Client: A lone histidine sits among arginines and nonpolar side chains at this site on a methyltransferase FkbM domain-containing protein from Gemmobacter aquaticus. The binder is a nanobody, numbered sequentially rather than by an antibody scheme.

Target: MGAQAPATVEELQQKLDKLRRRQRRNERAEWASGFLTAVCGMLRPGDLAIDCGANVGDISARLLASGADVIAFDPEPFAVEKLRHRFADEARFQLIGAAVGTCKGTVHLMRASNFDDNAALGSVKSTVVTGGRMIDETEGNTIAVEQIDFVAFLRDQIARRGEIAFLKMDIEGAELDLIPAIDAAGLFDHIRCTVVETHERKFRARRDDFARMRADIAARHSPSRVNLDWI

Starting nanobody: QVQLVESGGGLVQAGGSLRLSCAASGFTVSSYPMWWYRQAPGKEREWVAAILSKGGSLWYADSVKGRFTISRDNAKNTVYLQMNSLKPEDTAVYYCNVYIRKGPFDDDDYWGQGTQVTVSA

Predicted structure:
Amino acid sequence: MGAQAPATVEELQQKLDKLRRRQRRNERAEWASGFLTAVCGMLRPGDLAIDCGANVGDISARLLASGADVIAFDPEPFAVEKLRHRFADEARFQLIGAAVGTCKGTVHLMRASNFDDNAALGSVKSTVVTGGRMIDETEGNTIAVEQIDFVAFLRDQIARRGEIAFLKMDIEGAELDLIPAIDAAGLFDHIRCTVVETHERKFRARRDDFARMRADIAARHSPSRVNLDWI
Amino acid sequence: QVQLVESGGGLVQAGGSLRLSCAASGFTVSSYPMWWYRQAPGKEREWVAAILSKGGSLWYADSVKGRFTISRDNAKNTVYLQMNSLKPEDTAVYYCNVYIRKGPFDDDDYWGQGTQVTVSA
């Protein structure tokens, strides 16, 4: 065999499959960006936007640029450090370094198995829901973090402002329990637009639970009000 | 000066009705969410009902759904709580509340003096 041999049919099919996956990912990202652009164009000064799973603050920055007041949540200590630094002088930004859930308490985050490979990024993809793909479940890769009662928090914000203008939930599987709780409390009718990144691909044992949640939400709310397909 | 004055409380037999009033001054009731809370002896203050500023949406705690009705009269700048089918568990001081925003995350919190509702068995 010389230094370079012709690709086999199997090798070409693997390359094609990889390119197709990348194309699909890029198309989803562009759709999500376009949806967020439209949302931001309708936000006005004094509107409240909430960014759950704020990470390094890219979504929060876009929401702030629209004139909205922004409350961001991220329980991960590296994300909290980056967000505090990034928005240190921003009076319309508030950070709550806690997980969101259905009750107040202490929960444990399981660090993503690729944490060491992504240390240069300074963030950790973590979840409170076990069984997800890429989650390192060894004891040495968990941290204890504060969780707030998010239903109570949303109710308080609606009490103060009359409405929440935008809610983004990217919370690594906690949405499975939290979305039904928000809906049962009647709160989605007082949130102008909610977008959710769901994580059934990470939590394959729970795929039927996600399908049930999606069906229940679709039966009660327009997808433009509660958008579960934002990625 | 923002002021809230509750009235209409009293003693009533179980199954009876009362209408509470919250007269507001210093702001327009239709411009802000208006809330009714209650506090029973030895318990924390809890929300009961709200009328939200946008669209006039009505919101009720589960314990009072179907029995209590919140409304407002913009001409009188007054919010009402109609309480029907009263139970001894409804015995509490009832408060009207509004938040007036001063900054992005800075609200002034205004409460009335409260009105006592007592429901006898």

Consultant: Every effect described here, like every structure, comes from computation rather than measurement. Each step modifies the reference, meaning the best design so far.

Client: The first replacement is Tyr99 to Gln in the nanobody's CDR3. The tyrosine rests against the target's Ala159 and Arg160.

Consultant: Predicted binding is about the same, so the reference stays. Gln99 hydrogen-bonds to Arg160, perhaps offsetting the lost contact with Ala159.

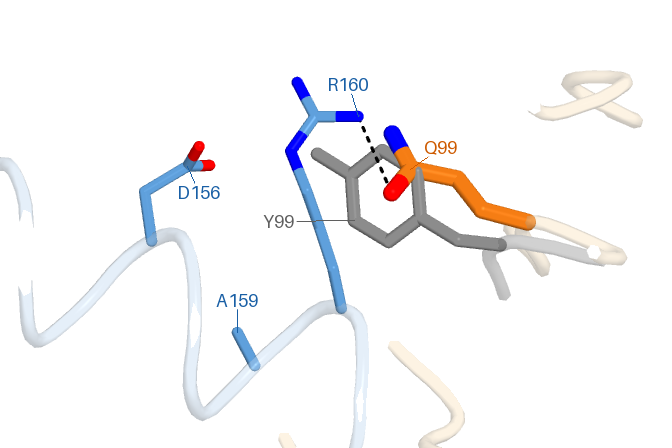
Tyr99 to Gln near Ala159 and Arg160, with the old side chain gray, the new one orange and target residues blue. Dashes in these pictures mark polar contacts in a single prediction; the description keeps to bonds found in a majority of the models.

Client: What about Trp59 to Asp with Phe105 to Lys? In CDR2, Trp59 lies against the target's Arg155, Ile158, Leu187 and His190. In CDR3, Phe105 covers its Asp69, Ile71 and Arg92 through Gln94.

Consultant: This variant is predicted to bind much more weakly, with no reliable placement. Charges probably suit these partly nonpolar patches poorly, though either replacement could be responsible.

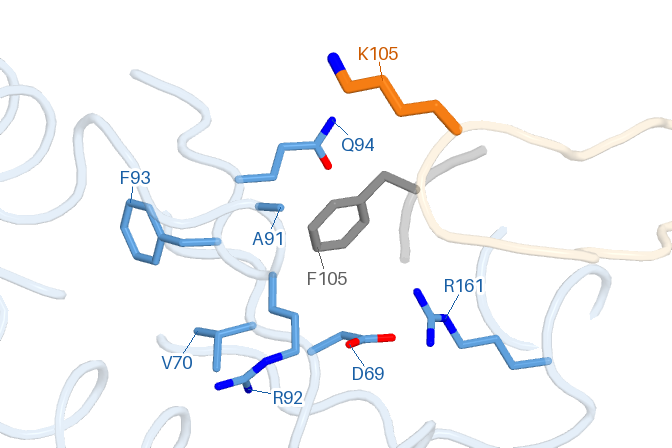
Phe105 to Lys, laid onto the earlier pose near target Asp69, Arg92 and Phe93.

Client: And Trp59 to Leu, on that same patch, with Asp107 to Gln? Asp107, in CDR3, forms a salt bridge with target Arg160.

Consultant: The pair is expected to bind far more weakly, and its position is uncertain. Leucine may cover too little surface, but the simultaneous loss of charge clouds that inference.

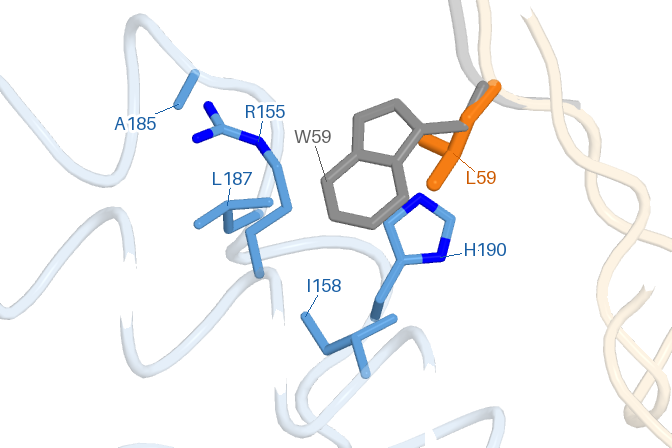
Trp59 to Leu near target Arg155, Ile158, Leu187 and His190.

Client: Suppose Tyr99 to Gln is combined with Asp107 to Trp. Both old residues contact target Arg160.

Consultant: That design is predicted to bind more tightly and becomes the reference. Trp107 lies against target Arg160 and Arg161, while Gln99 only grazes Arg160. Since Gln99 alone changed little, tryptophan probably drives the gain, its broad ring suiting arginine's flat, charged end.

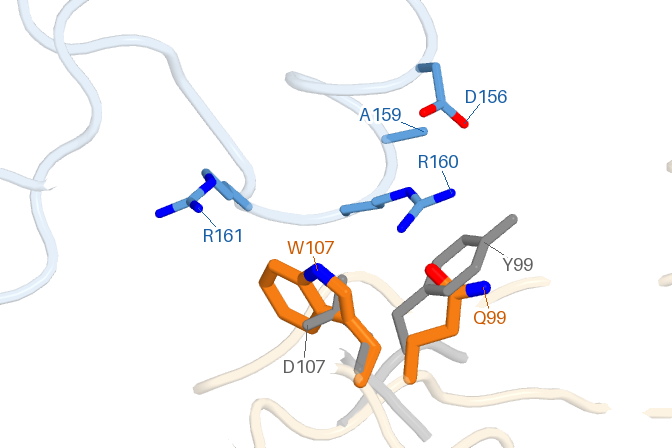
Asp107 to Trp and Tyr99 to Gln near target Arg160 and Arg161.

Client: Next is Pro104 to Asp in CDR3. The proline touches target Ala91 and Arg92, and its backbone hydrogen-bonds to Arg161.

Consultant: The prediction is that it binds much more weakly, without a dependable pose. Repulsion from the target's nearby Asp69 is a plausible cause.

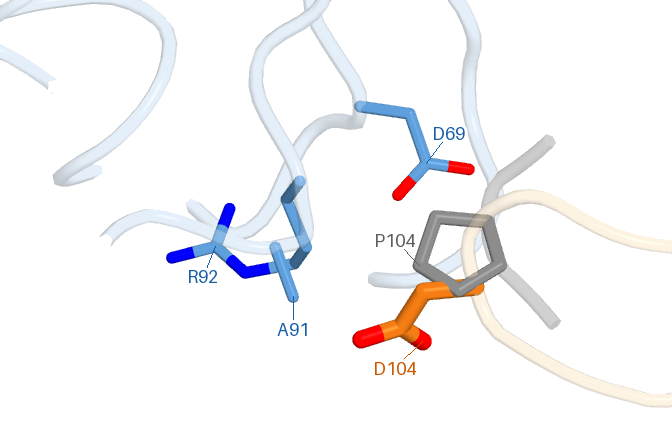
Pro104 to Asp, laid onto the earlier pose near target Asp69, Ala91 and Arg92.

Client: In CDR1, Pro33 now sits against target Ala159 and Arg160. What does Pro33 to Thr do?

Consultant: It is predicted to bind more tightly, so Thr33 joins the reference. Threonine hydrogen-bonds to the backbone of Ala159, something proline has no donor for, which likely helps. The nanobody's Lys54 also gains a salt bridge with target Glu163, although Trp59 loses contact with target His190.

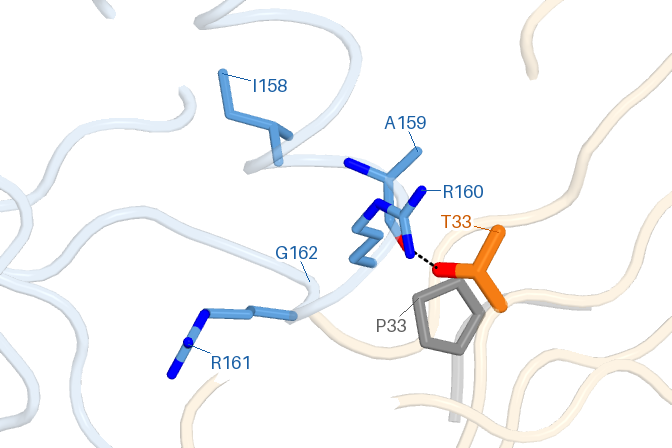
Pro33 to Thr beside target Ile158 through Gly162.

Client: How about Trp59 to Tyr? The tryptophan currently meets target Arg155, Ile158 and Ala159.

Consultant: Despite keeping an aromatic ring, the variant is expected to bind far more weakly. Tyr59 hydrogen-bonds to target His190 but gives up the packing, and the Lys54 salt bridge disappears. The patch seems to need tryptophan's larger surface.

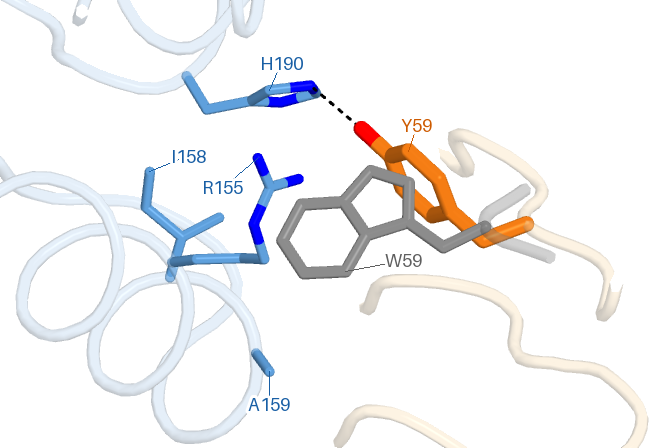
Tyr is shown replacing Trp59 near target Arg155, Ile158 and His190.

Client: And Pro104 to Ser? Here proline touches target Arg92 and makes its backbone bond to Arg161.

Consultant: Predicted binding is essentially unchanged, and the reference keeps proline. Serine preserves the backbone bond and hydrogen-bonds to target Asp69, apparently an even trade for the Arg92 contact.

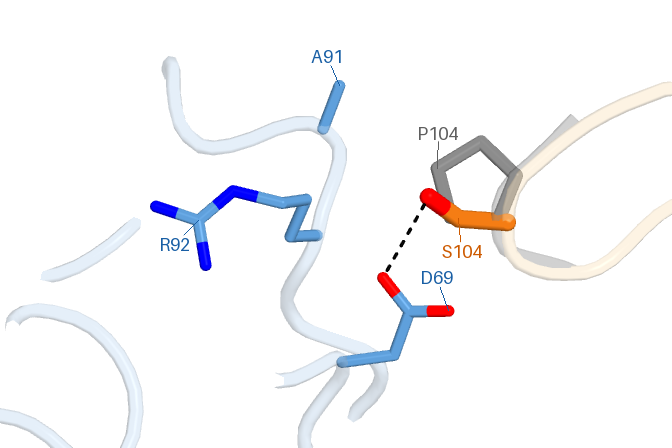
Pro104 to Ser near target Asp69, Ala91 and Arg92.

Client: Take Leu52 to Lys with Lys54 to Val, both in CDR2. Leu52 brushes target Ile158, Ala159 and His190; Lys54 lies along Gly162 and pairs with Glu163.

Consultant: Together they are predicted to bind much more weakly, leaving no trustworthy pose. Removing the salt bridge could explain it, as could placing a charge beside Ile158.

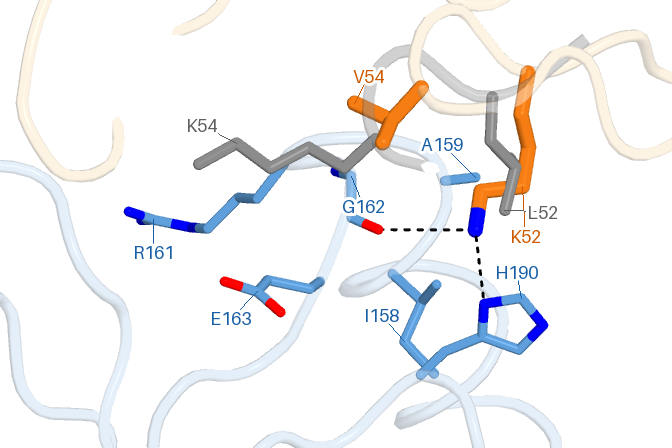
Leu52 to Lys and Lys54 to Val near target Ile158, Gly162, Glu163 and His190.

Client: What of Thr33 to Ile with Lys54 to Glu? The old residues bond to target Ala159 and Glu163, respectively.

Consultant: This design, too, is expected to bind far more weakly, and it has no convincing placement. Isoleucine lacks the hydroxyl and glutamate may repel Glu163, but their effects cannot be separated.

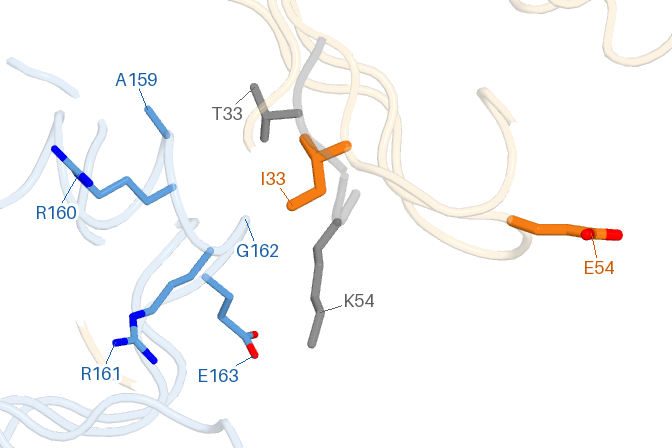
Thr33 to Ile and Lys54 to Glu near target Ala159, Gly162 and Glu163.

Client: Consider Leu52 to Tyr with Pro104 to Gln. Leucine skims the target around Ile158, while proline meets Arg92 and Arg161.

Consultant: The predictions have it binding much more weakly. Tyr52 reaches target Gly162, and Gln104 hydrogen-bonds to Asp69. However, the nanobody's Trp59 leaves Ile158, and its Arg101 loses a bond to target Gly46. The added bulk may displace these neighbors.

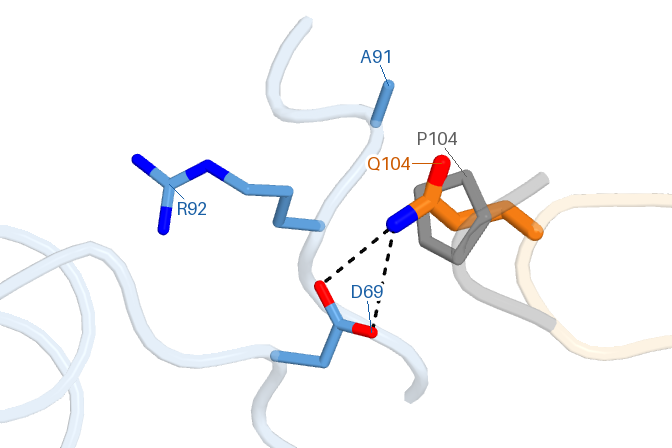
Pro104 to Gln near target Asp69, Ala91 and Arg92.

Client: And Pro104 to Gly with Phe105 to Leu? Proline has those same partners, and phenylalanine covers target Asp69 through Ile71 and Arg92 through Gln94.

Consultant: The variant is predicted to bind more weakly. Gly104 keeps only the backbone bond, and Leu105 retains every partner except Val70. Reduced packing or a floppier loop could be the reason.

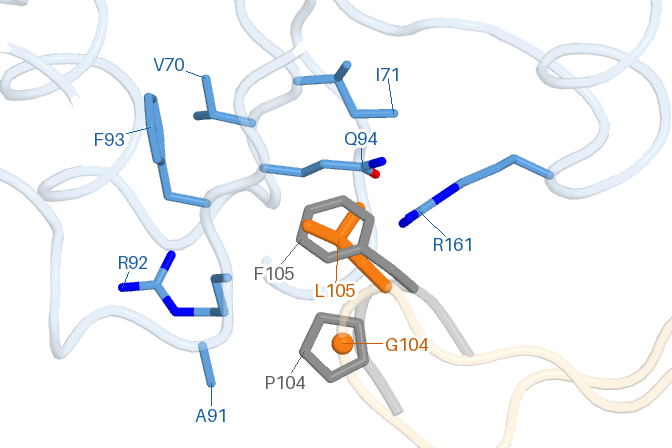
Phe105 to Leu and Pro104 to Gly near target Val70, Ile71, Arg92 and Phe93.

Client: What happens with Leu52 to Asp alone, given its light contact with target Ile158, Ala159 and His190?

Consultant: It is expected to bind far more weakly. Asp52 just brushes target Gly162, and the nanobody's Lys54 loses both Gly162 and Glu163. The new negative charge may draw that lysine away.

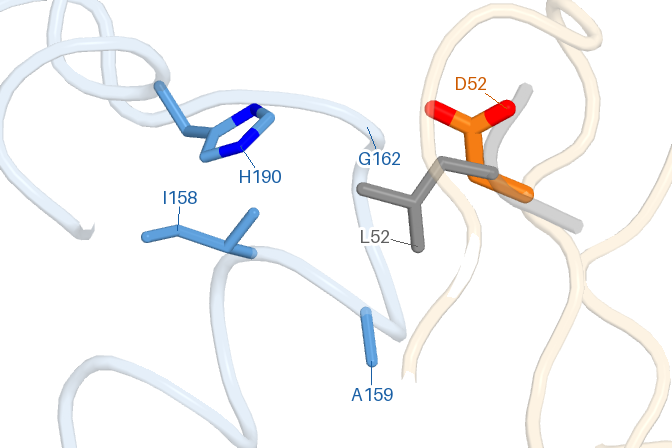
Leu52 to Asp near target Ile158, Gly162 and His190.

Client: In CDR3, take Arg101 to Pro with Pro104 to Ile. Arg101 bonds to the target's Gly46 backbone and pairs with Asp69, but sits near the positive Arg161. Pro104 meets Arg92 and Arg161.

Consultant: This pair is predicted to bind more tightly and forms the new reference. Pro101 has no lasting target contact, while Ile104 rests on Asp69 and Ala91 and keeps the backbone bond. The nanobody's Gln99 now hydrogen-bonds to target Arg160, and its Trp35 and Trp47 reach Arg155. Less repulsion, a stiffer loop or better packing may contribute; neither replacement can be credited alone.

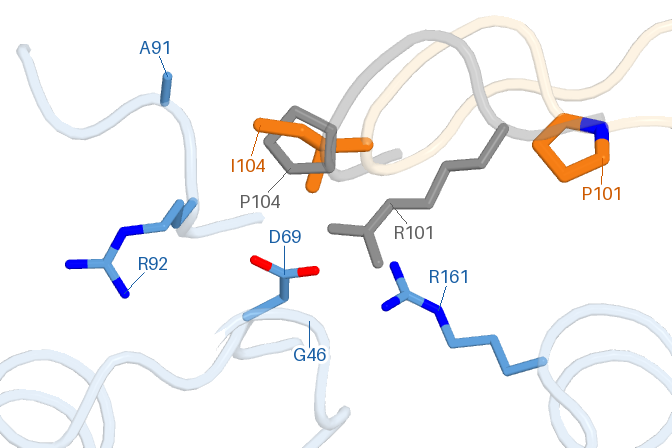
Pro104 to Ile and Arg101 to Pro near target Gly46, Asp69, Ala91 and Arg161.

Client: And Leu52 to Val with Ser57 to Gly in CDR2? Both old residues graze target His190, and leucine also grazes Ile158.

Consultant: Predicted binding hardly moves, so the reference stands. The contacts stay light, with Val52 also brushing target Gly162, which suggests these smaller residues sacrifice little.

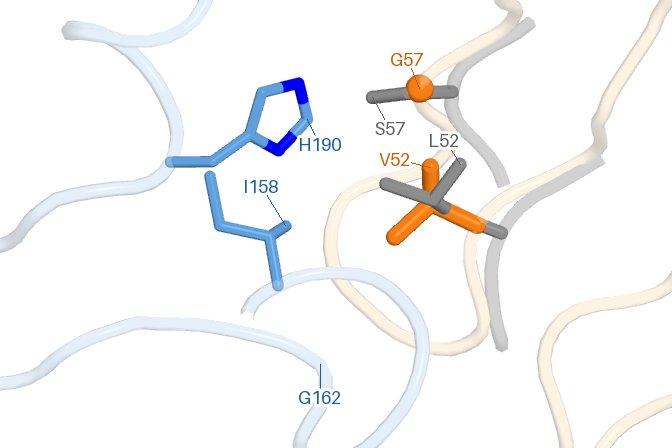
Leu52 to Val and Ser57 to Gly near target Ile158, Gly162 and His190.

Client: Which design is best overall?

Consultant: The one carrying Pro33 to Thr, Tyr99 to Gln, Arg101 to Pro, Pro104 to Ile and Asp107 to Trp. It is predicted to bind much more tightly than the start, with a confidently modelled interface.

Final nanobody: QVQLVESGGGLVQAGGSLRLSCAASGFTVSSYTMWWYRQAPGKEREWVAAILSKGGSLWYADSVKGRFTISRDNAKNTVYLQMNSLKPEDTAVYYCNVQIPKGIFDWDDYWGQGTQVTVSA

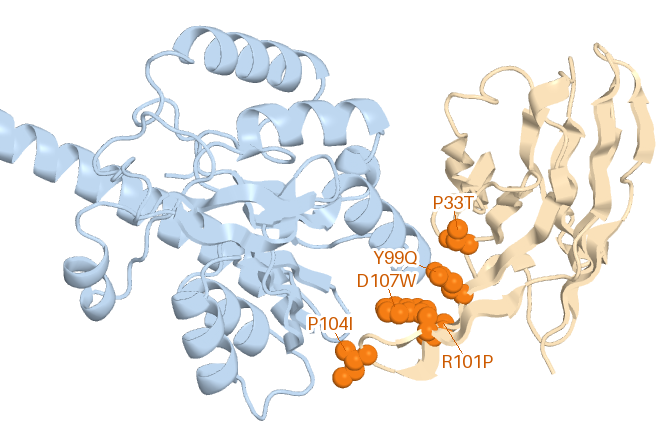
The final complex, with the target pale blue, the binder pale orange and side chains that differ from the start as orange spheres.

Client: What does this target want from a binder?

Consultant: The predictions favor large aromatic side chains: Trp59 on the target's Arg155, Ile158, Leu187 and His190, Trp107 on its Arg160 and Arg161, and probably Phe105 across its Ile71 and Phe93. They also favor a hydrogen-bond donor at binder position 33 for the backbone of target Ala159, and apparently a positive residue at 54 facing Glu163. Position 104 does best with isoleucine alongside Pro101, while 99 accepts tyrosine or glutamine. They favor keeping 52 modest and nonpolar, and avoiding aspartate at 52 or 104 and any smaller substitute for Trp59.